A tyrosine on a helix, flanked by lysines in the sequence, marks the site on the target, a bacterial HNH endonuclease (possibly one domain of it). The binder is a nanobody, and both chains are numbered sequentially. All structures and binding effects reported here come from prediction, not measurement.

Target sequence: MDSIIENEINKDPSLTNTEREQLIKSRVGQGKFRESLIKYWKKCSITGCGKVDTLRASHIKPWKDSNHNERLDVFNGLLLTPNLDVLFDKGLISFDKFGGIIVSKDLTKVDLNALGISKSIKIDLAPEHEKYMSWHRENIYCSG

Starting nanobody: EVQLVESGGGLVQAGGSLRLSCVASGIDIGDKRFAWYRQPPGNERDWVATIFEDDTFYADSVKGRFTVSRDNAKNTLYLQMNSLEPEDTATYYCWDGREHIWGQGTLVTVSS

A model of the two together, with the target as the first chain:
Amino acid sequence: MDSIIENEINKDPSLTNTEREQLIKSRVGQGKFRESLIKYWKKCSITGCGKVDTLRASHIKPWKDSNHNERLDVFNGLLLTPNLDVLFDKGLISFDKFGGIIVSKDLTKVDLNALGISKSIKIDLAPEHEKYMSWHRENIYCSG
Amino acid sequence: EVQLVESGGGLVQAGGSLRLSCVASGIDIGDKRFAWYRQPPGNERDWVATIFEDDTFYADSVKGRFTVSRDNAKNTLYLQMNSLEPEDTATYYCWDGREHIWGQGTLVTVSS
């Protein structure tokens, strides 16, 4: 996997050597992050869906706001179905320090039913998730 | 009621080894995510290692020196600590995030 990605980037004549090196590190790092999240969560962090090929590796503190170490930190991530990934990324849901779901007022009762979201959802957050999840609550989550 | 009880701490010289145990009651550890943490004197708790099924994760400061494992028949989680350094001095806790349960901790002191 990593060598295939490196070959494709190395063949791109539009990139400088510096740009090429940075892109390779980014793409290889995202693959490593996904692999570690799959080992850590095994299934969707919220629903328990085990069809891993359908799940997204989701940074809690977004990649663009994270330093190099945070981007690869398994505790900076959830493994989510695509719809839950979008809700989390848009700040329509977040989690408290004990893993209890926090739901924006912008999601109506009808929306929650249609999405299968219960306000009693609790996920297995480790203490190491909290530095990232508190950032998400403060910077991404919109209570509505 | 879920309880976690750590043991095996003590005084050891730098370069030495210890094995910590965490006995669980009220919960079957075989299908759960468990972790070891440590709290150095005067500092906050630091993550050390996590085990879930056959997968293990380690903090950079302990990689290659510490090994987490479990024995489902004894309902016990282990932390094998090798090549101990004075910086490893801490109270070590096991932790179950699902139940949010901490053990009472076991003190490890590494002397130079």

In the starting model, the binder's CDR1 and CDR2 loops meet target K39, Y40 and K42, while CDR3 lies against F98, D124, A126 and P127. Binder framework residues cover target F75, P127 and E128. Each step makes one change to the current lead, initially this starting design.

In the E53→P variant, the binder's predicted hold on the target is much weaker. The CDR2 glutamate rests against target K42, whereas with proline no reliable complex emerges. Proline removes a negative charge beside a lysine and restricts the backbone, and either effect could be responsible.

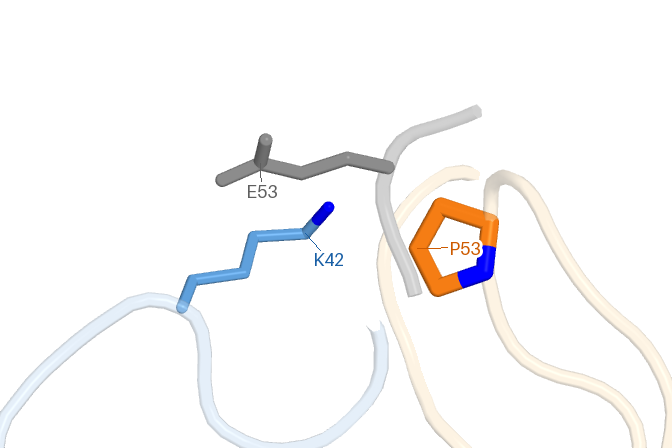
Binder E53→P beside target K42, with the old side chain in gray, the new one in orange and target residues in blue. In every panel, a dashed line is a polar contact in that particular model; the text follows the consensus of the predictions, so the two can differ.

With D55→E present, the hold is expected to loosen sharply. This CDR2 aspartate lies against target K39 and forms a salt bridge with K42, but the glutamate variant cannot be placed with confidence. Since the charge is preserved, the extra length is the likely problem.

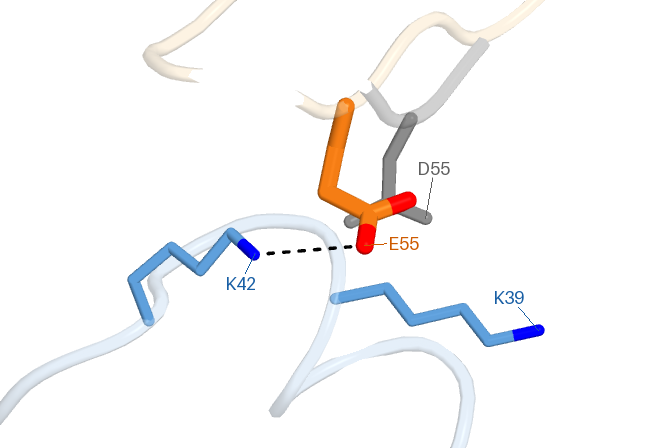
Binder D55→E with target K39 and K42.

The next change, D55→G, is also predicted to underperform the current lead by a wide margin. No dependable binding geometry is found. Glycine leaves no side chain to meet target K39 or K42, and it may also make the loop too flexible.

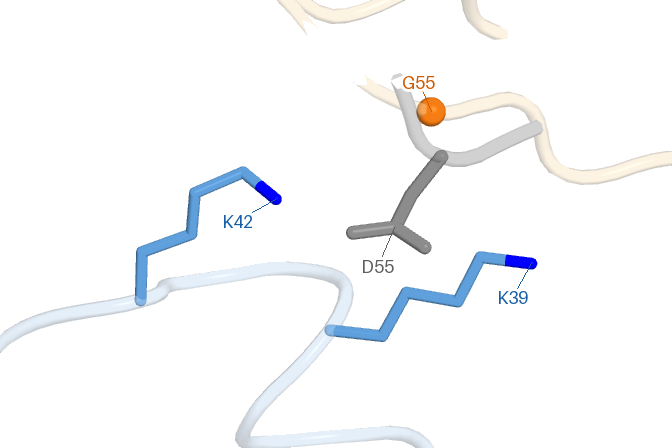
Position of binder change D55→G near target K39 and K42.

In the H100→R variant, the modelled hold is stronger. The CDR3 histidine lies against target F98 and hydrogen-bonds to its backbone. Arginine keeps the packing but bonds to the backbone of target L125 instead, while binder W95 loses touch with target A126. A longer hydrogen-bond donor probably reaches the backbone of these loops more easily. This variant becomes the current lead.

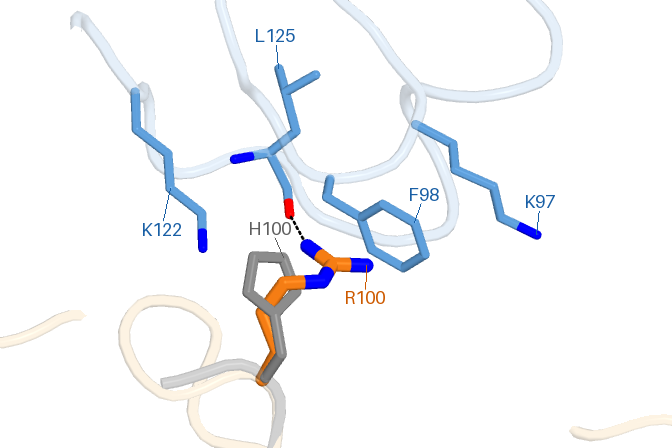
Binder H100→R among target K97, F98, K122 and L125.

Once R33→N is introduced, the predicted hold loosens greatly. The CDR1 arginine links two parts of the site, lying against target Y40 and hydrogen-bonding to its backbone while forming a salt bridge with D124. Asparagine yields no credible complex, presumably because a short, neutral side chain cannot do both jobs.

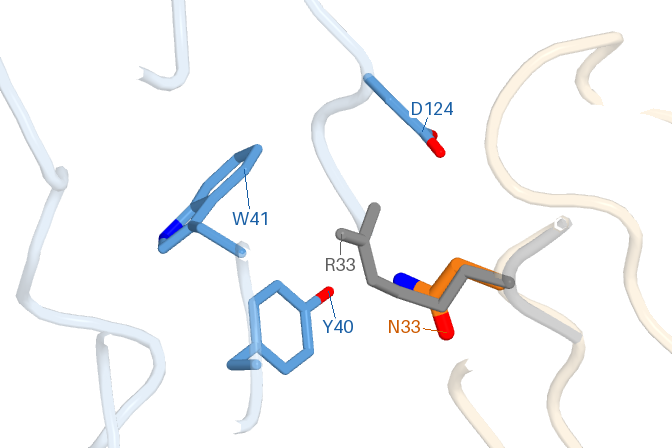
Binder R33→N, overlaid on the earlier design's pose, with target Y40, W41 and D124.

The F52→W variant ranks far behind the current lead in predicted binding. The CDR2 phenylalanine sits against target Y40 and K42, and with tryptophan the binder's placement becomes uncertain. The fused rings may be too broad for this space.

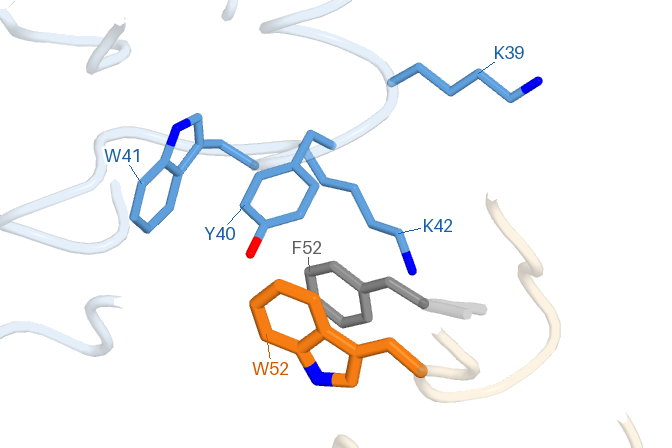
Binder F52→W next to target K39, Y40, W41 and K42.

With F57→V, the computed hold is stronger. At this CDR2 position, phenylalanine touches target K39, Y40 and V74, and valine keeps only K39 and Y40. Elsewhere, binder T50 gains contact with target Y40, binder F52 meets target W41, and binder E53 forms a salt bridge with target K43, although binder Y37 no longer rests on target P127. The smaller side chain appears to let the rest of CDR2 settle against the target. The change joins R100 in the current lead.

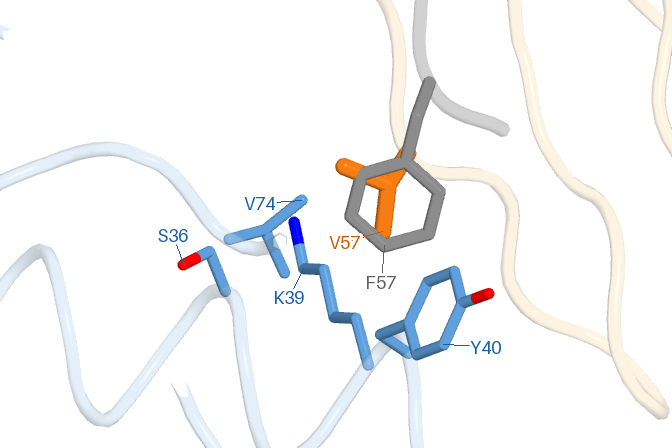
Binder F57→V with target S36, K39, Y40 and V74.

When R33→W is present, the hold is predicted to loosen severely. Arginine, which by now also touches target W41, gives way to a ring that lies against target S36, K39, Y40 and V74, and the binder docks differently. The salt bridge to target D124 and the hydrogen bond to Y40 are gone, which suggests that bulk cannot replace these polar links.

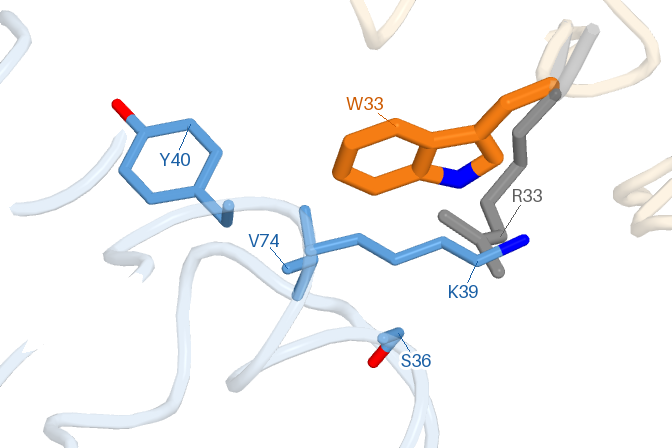
Binder R33→W with target S36, K39, Y40 and V74, the old binder superposed on the new pose.

The change T50→V falls well short of the current lead in the predictions. The CDR2 threonine rests on target Y40, but the valine variant finds no convincing position on the target. The two side chains are nearly the same shape, which points to the lost hydroxyl, though the contacts do not reveal its role.

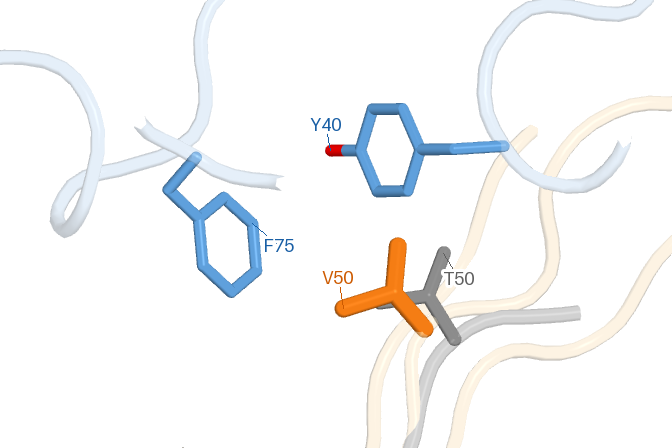
Binder T50→V, placed on the earlier design's pose, beside target Y40 and F75.

In the F52→Y variant, the predicted hold is essentially unchanged. Tyrosine lies against target W41 and K42, just as phenylalanine does in the current lead, and its hydroxyl finds no new partner on the target. Taken with the tryptophan result, this suggests that a single aromatic ring suits the position. F52 is retained.

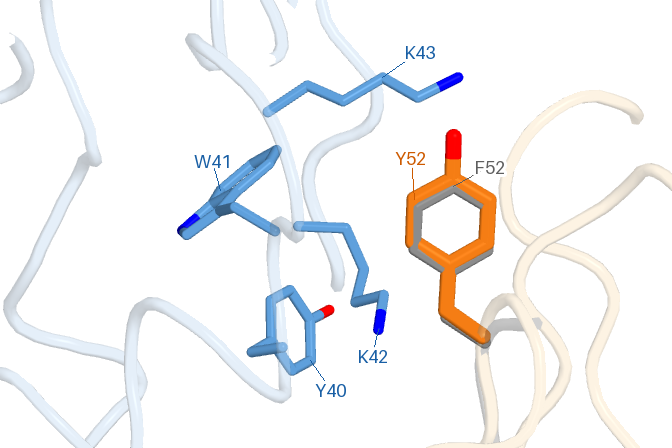
Binder F52→Y among target Y40, W41, K42 and K43.

With R100→L in place, the hold is expected to loosen. Leucine still touches target F98, but its hydrocarbon side chain cannot make arginine's hydrogen bond to the backbone of target L125. Packing alone seems to supply only part of this position's value.

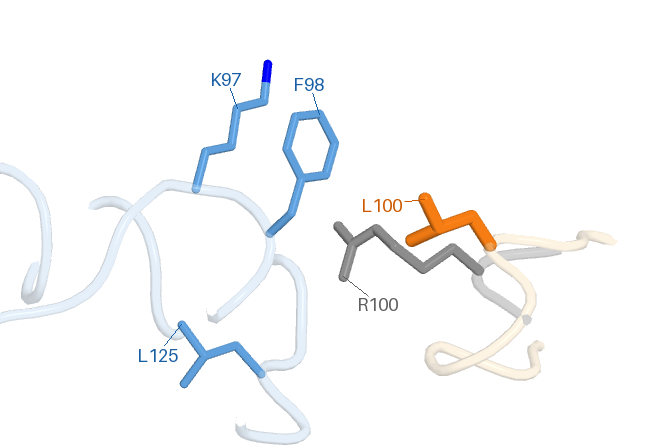
Binder R100→L with target K97, F98 and L125.

The D55→R variant is computed to trail the current lead by a long way. Aspartate touches target K39 and K42 and pairs with the charge of K42, whereas arginine gives no trustworthy complex. A long, positive side chain beside these lysines is probably unfavorable in both size and charge.

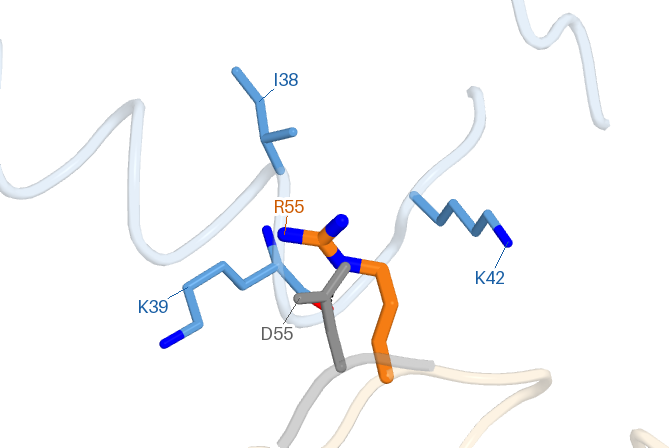
Binder D55→R near target I38, K39 and K42.

In the D55→S variant, the modelled hold is about the same. Serine gives up the salt bridge but stays against target K42 and hydrogen-bonds to the backbone of K39. Binder E53 and D54 now form salt bridges with target K42, and binder R100 gains a hydrogen bond to the backbone of target K97. Across the variants tried, position 55 seems to need a short polar side chain, with its charge dispensable when neighbors compensate. The current lead keeps D55.

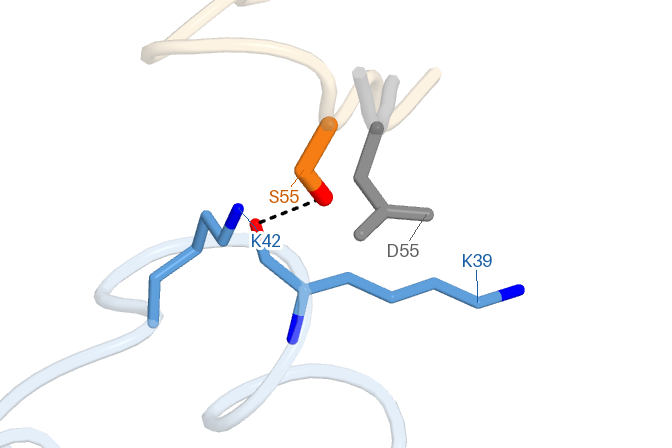
Binder D55→S beside target K39 and K42.

With G97→A present, the predicted hold tightens. The CDR3 glycine only grazes target D124, while alanine's methyl group sits against it. Next door, binder R98 makes a backbone hydrogen bond with target K122 and regains the salt bridge to D124 seen in the starting model, and binder D54 pairs with target K42. Alanine plausibly fills a small gap and steadies the loop. The change is carried into the current lead.

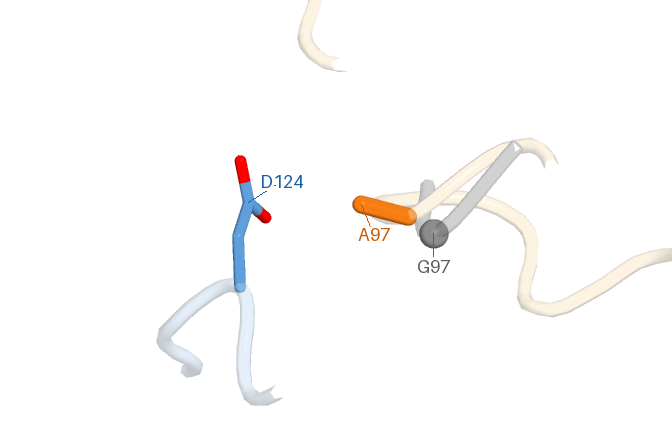
Binder G97→A next to target D124.

The change R100→P underperforms the current lead in predicted binding. Arginine here touches target F98 and hydrogen-bonds to the backbone of K97 and L125, whereas proline keeps no lasting contact with the target. Binder R98 also loses its backbone bond to target K122. Like leucine, proline has no donor to offer, and its ring may additionally distort CDR3.

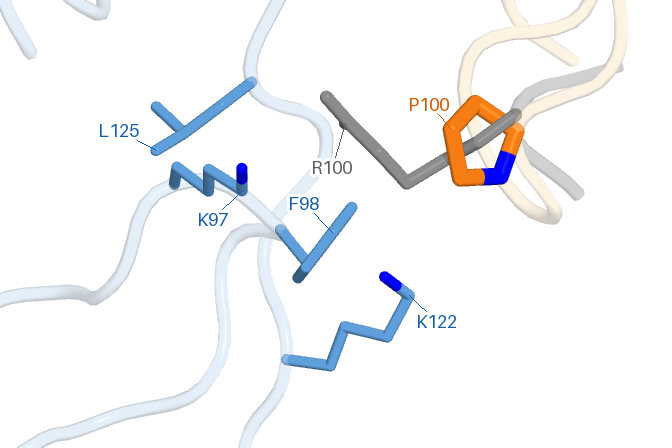
Binder R100→P with target K97, F98, K122 and L125.

In the R33→I variant, the computed hold is far weaker. The binder shifts to another orientation, with isoleucine against target E35 and K39, replacing arginine's contacts with Y40, W41 and D124. As with asparagine and tryptophan, the likely cause is the loss of a long, positive side chain that spans the site.

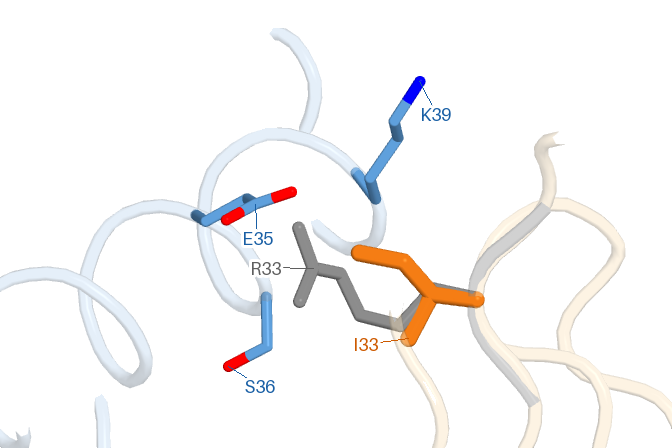
Binder R33→I with target E35, S36 and K39, the old binder aligned to the new pose.

The best design overall combines H100→R, F57→V and G97→A. It is predicted to bind far better than the starting nanobody, and its interface is modelled with confidence.

Final sequence: EVQLVESGGGLVQAGGSLRLSCVASGIDIGDKRFAWYRQPPGNERDWVATIFEDDTVYADSVKGRFTVSRDNAKNTLYLQMNSLEPEDTATYYCWDARERIWGQGTLVTVSS

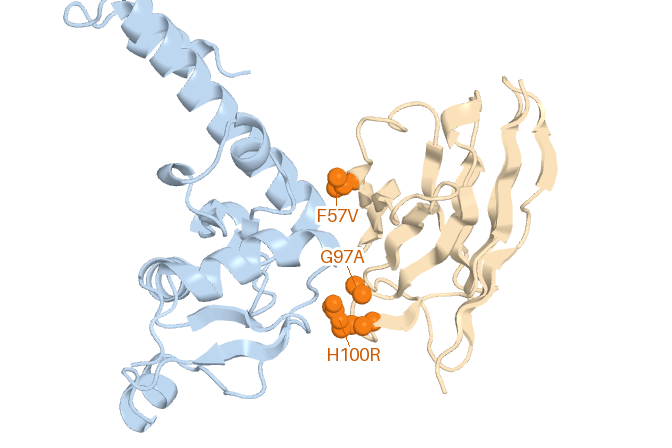
The whole final complex, with the target in pale blue, the binder in pale orange and side chains that differ from the start as orange spheres.

For this target, the predictions favor a binder that ties the region around Y40 to the loop carrying D124, with arginine at binder position 33 making the link. In CDR2, they favor threonine at 50 against target Y40, a single aromatic ring at 52 against W41 and K42, and compact valine at 57 against K39 and Y40. Target K42 and K43 are best met by glutamate at 53, accompanied by D54, and a short polar residue, aspartate or serine, at 55. In CDR3, the preference is for alanine at 97 against target D124 and arginine at 100, which packs against F98 while donating hydrogen bonds to the backbone of K97 and L125. Binder R98 adds a salt bridge to target D124, and binder Y37, W47, W95 and W102 cover the surface formed by target F75, A126, P127 and E128, although none of these binder residues is varied here.

The predictions weigh against replacing binder R33 with asparagine, tryptophan or isoleucine, and against valine at 50, tryptophan at 52 and proline at 53. They likewise disfavor glycine or a long side chain of either charge at 55, and side chains that cannot donate a hydrogen bond at 100.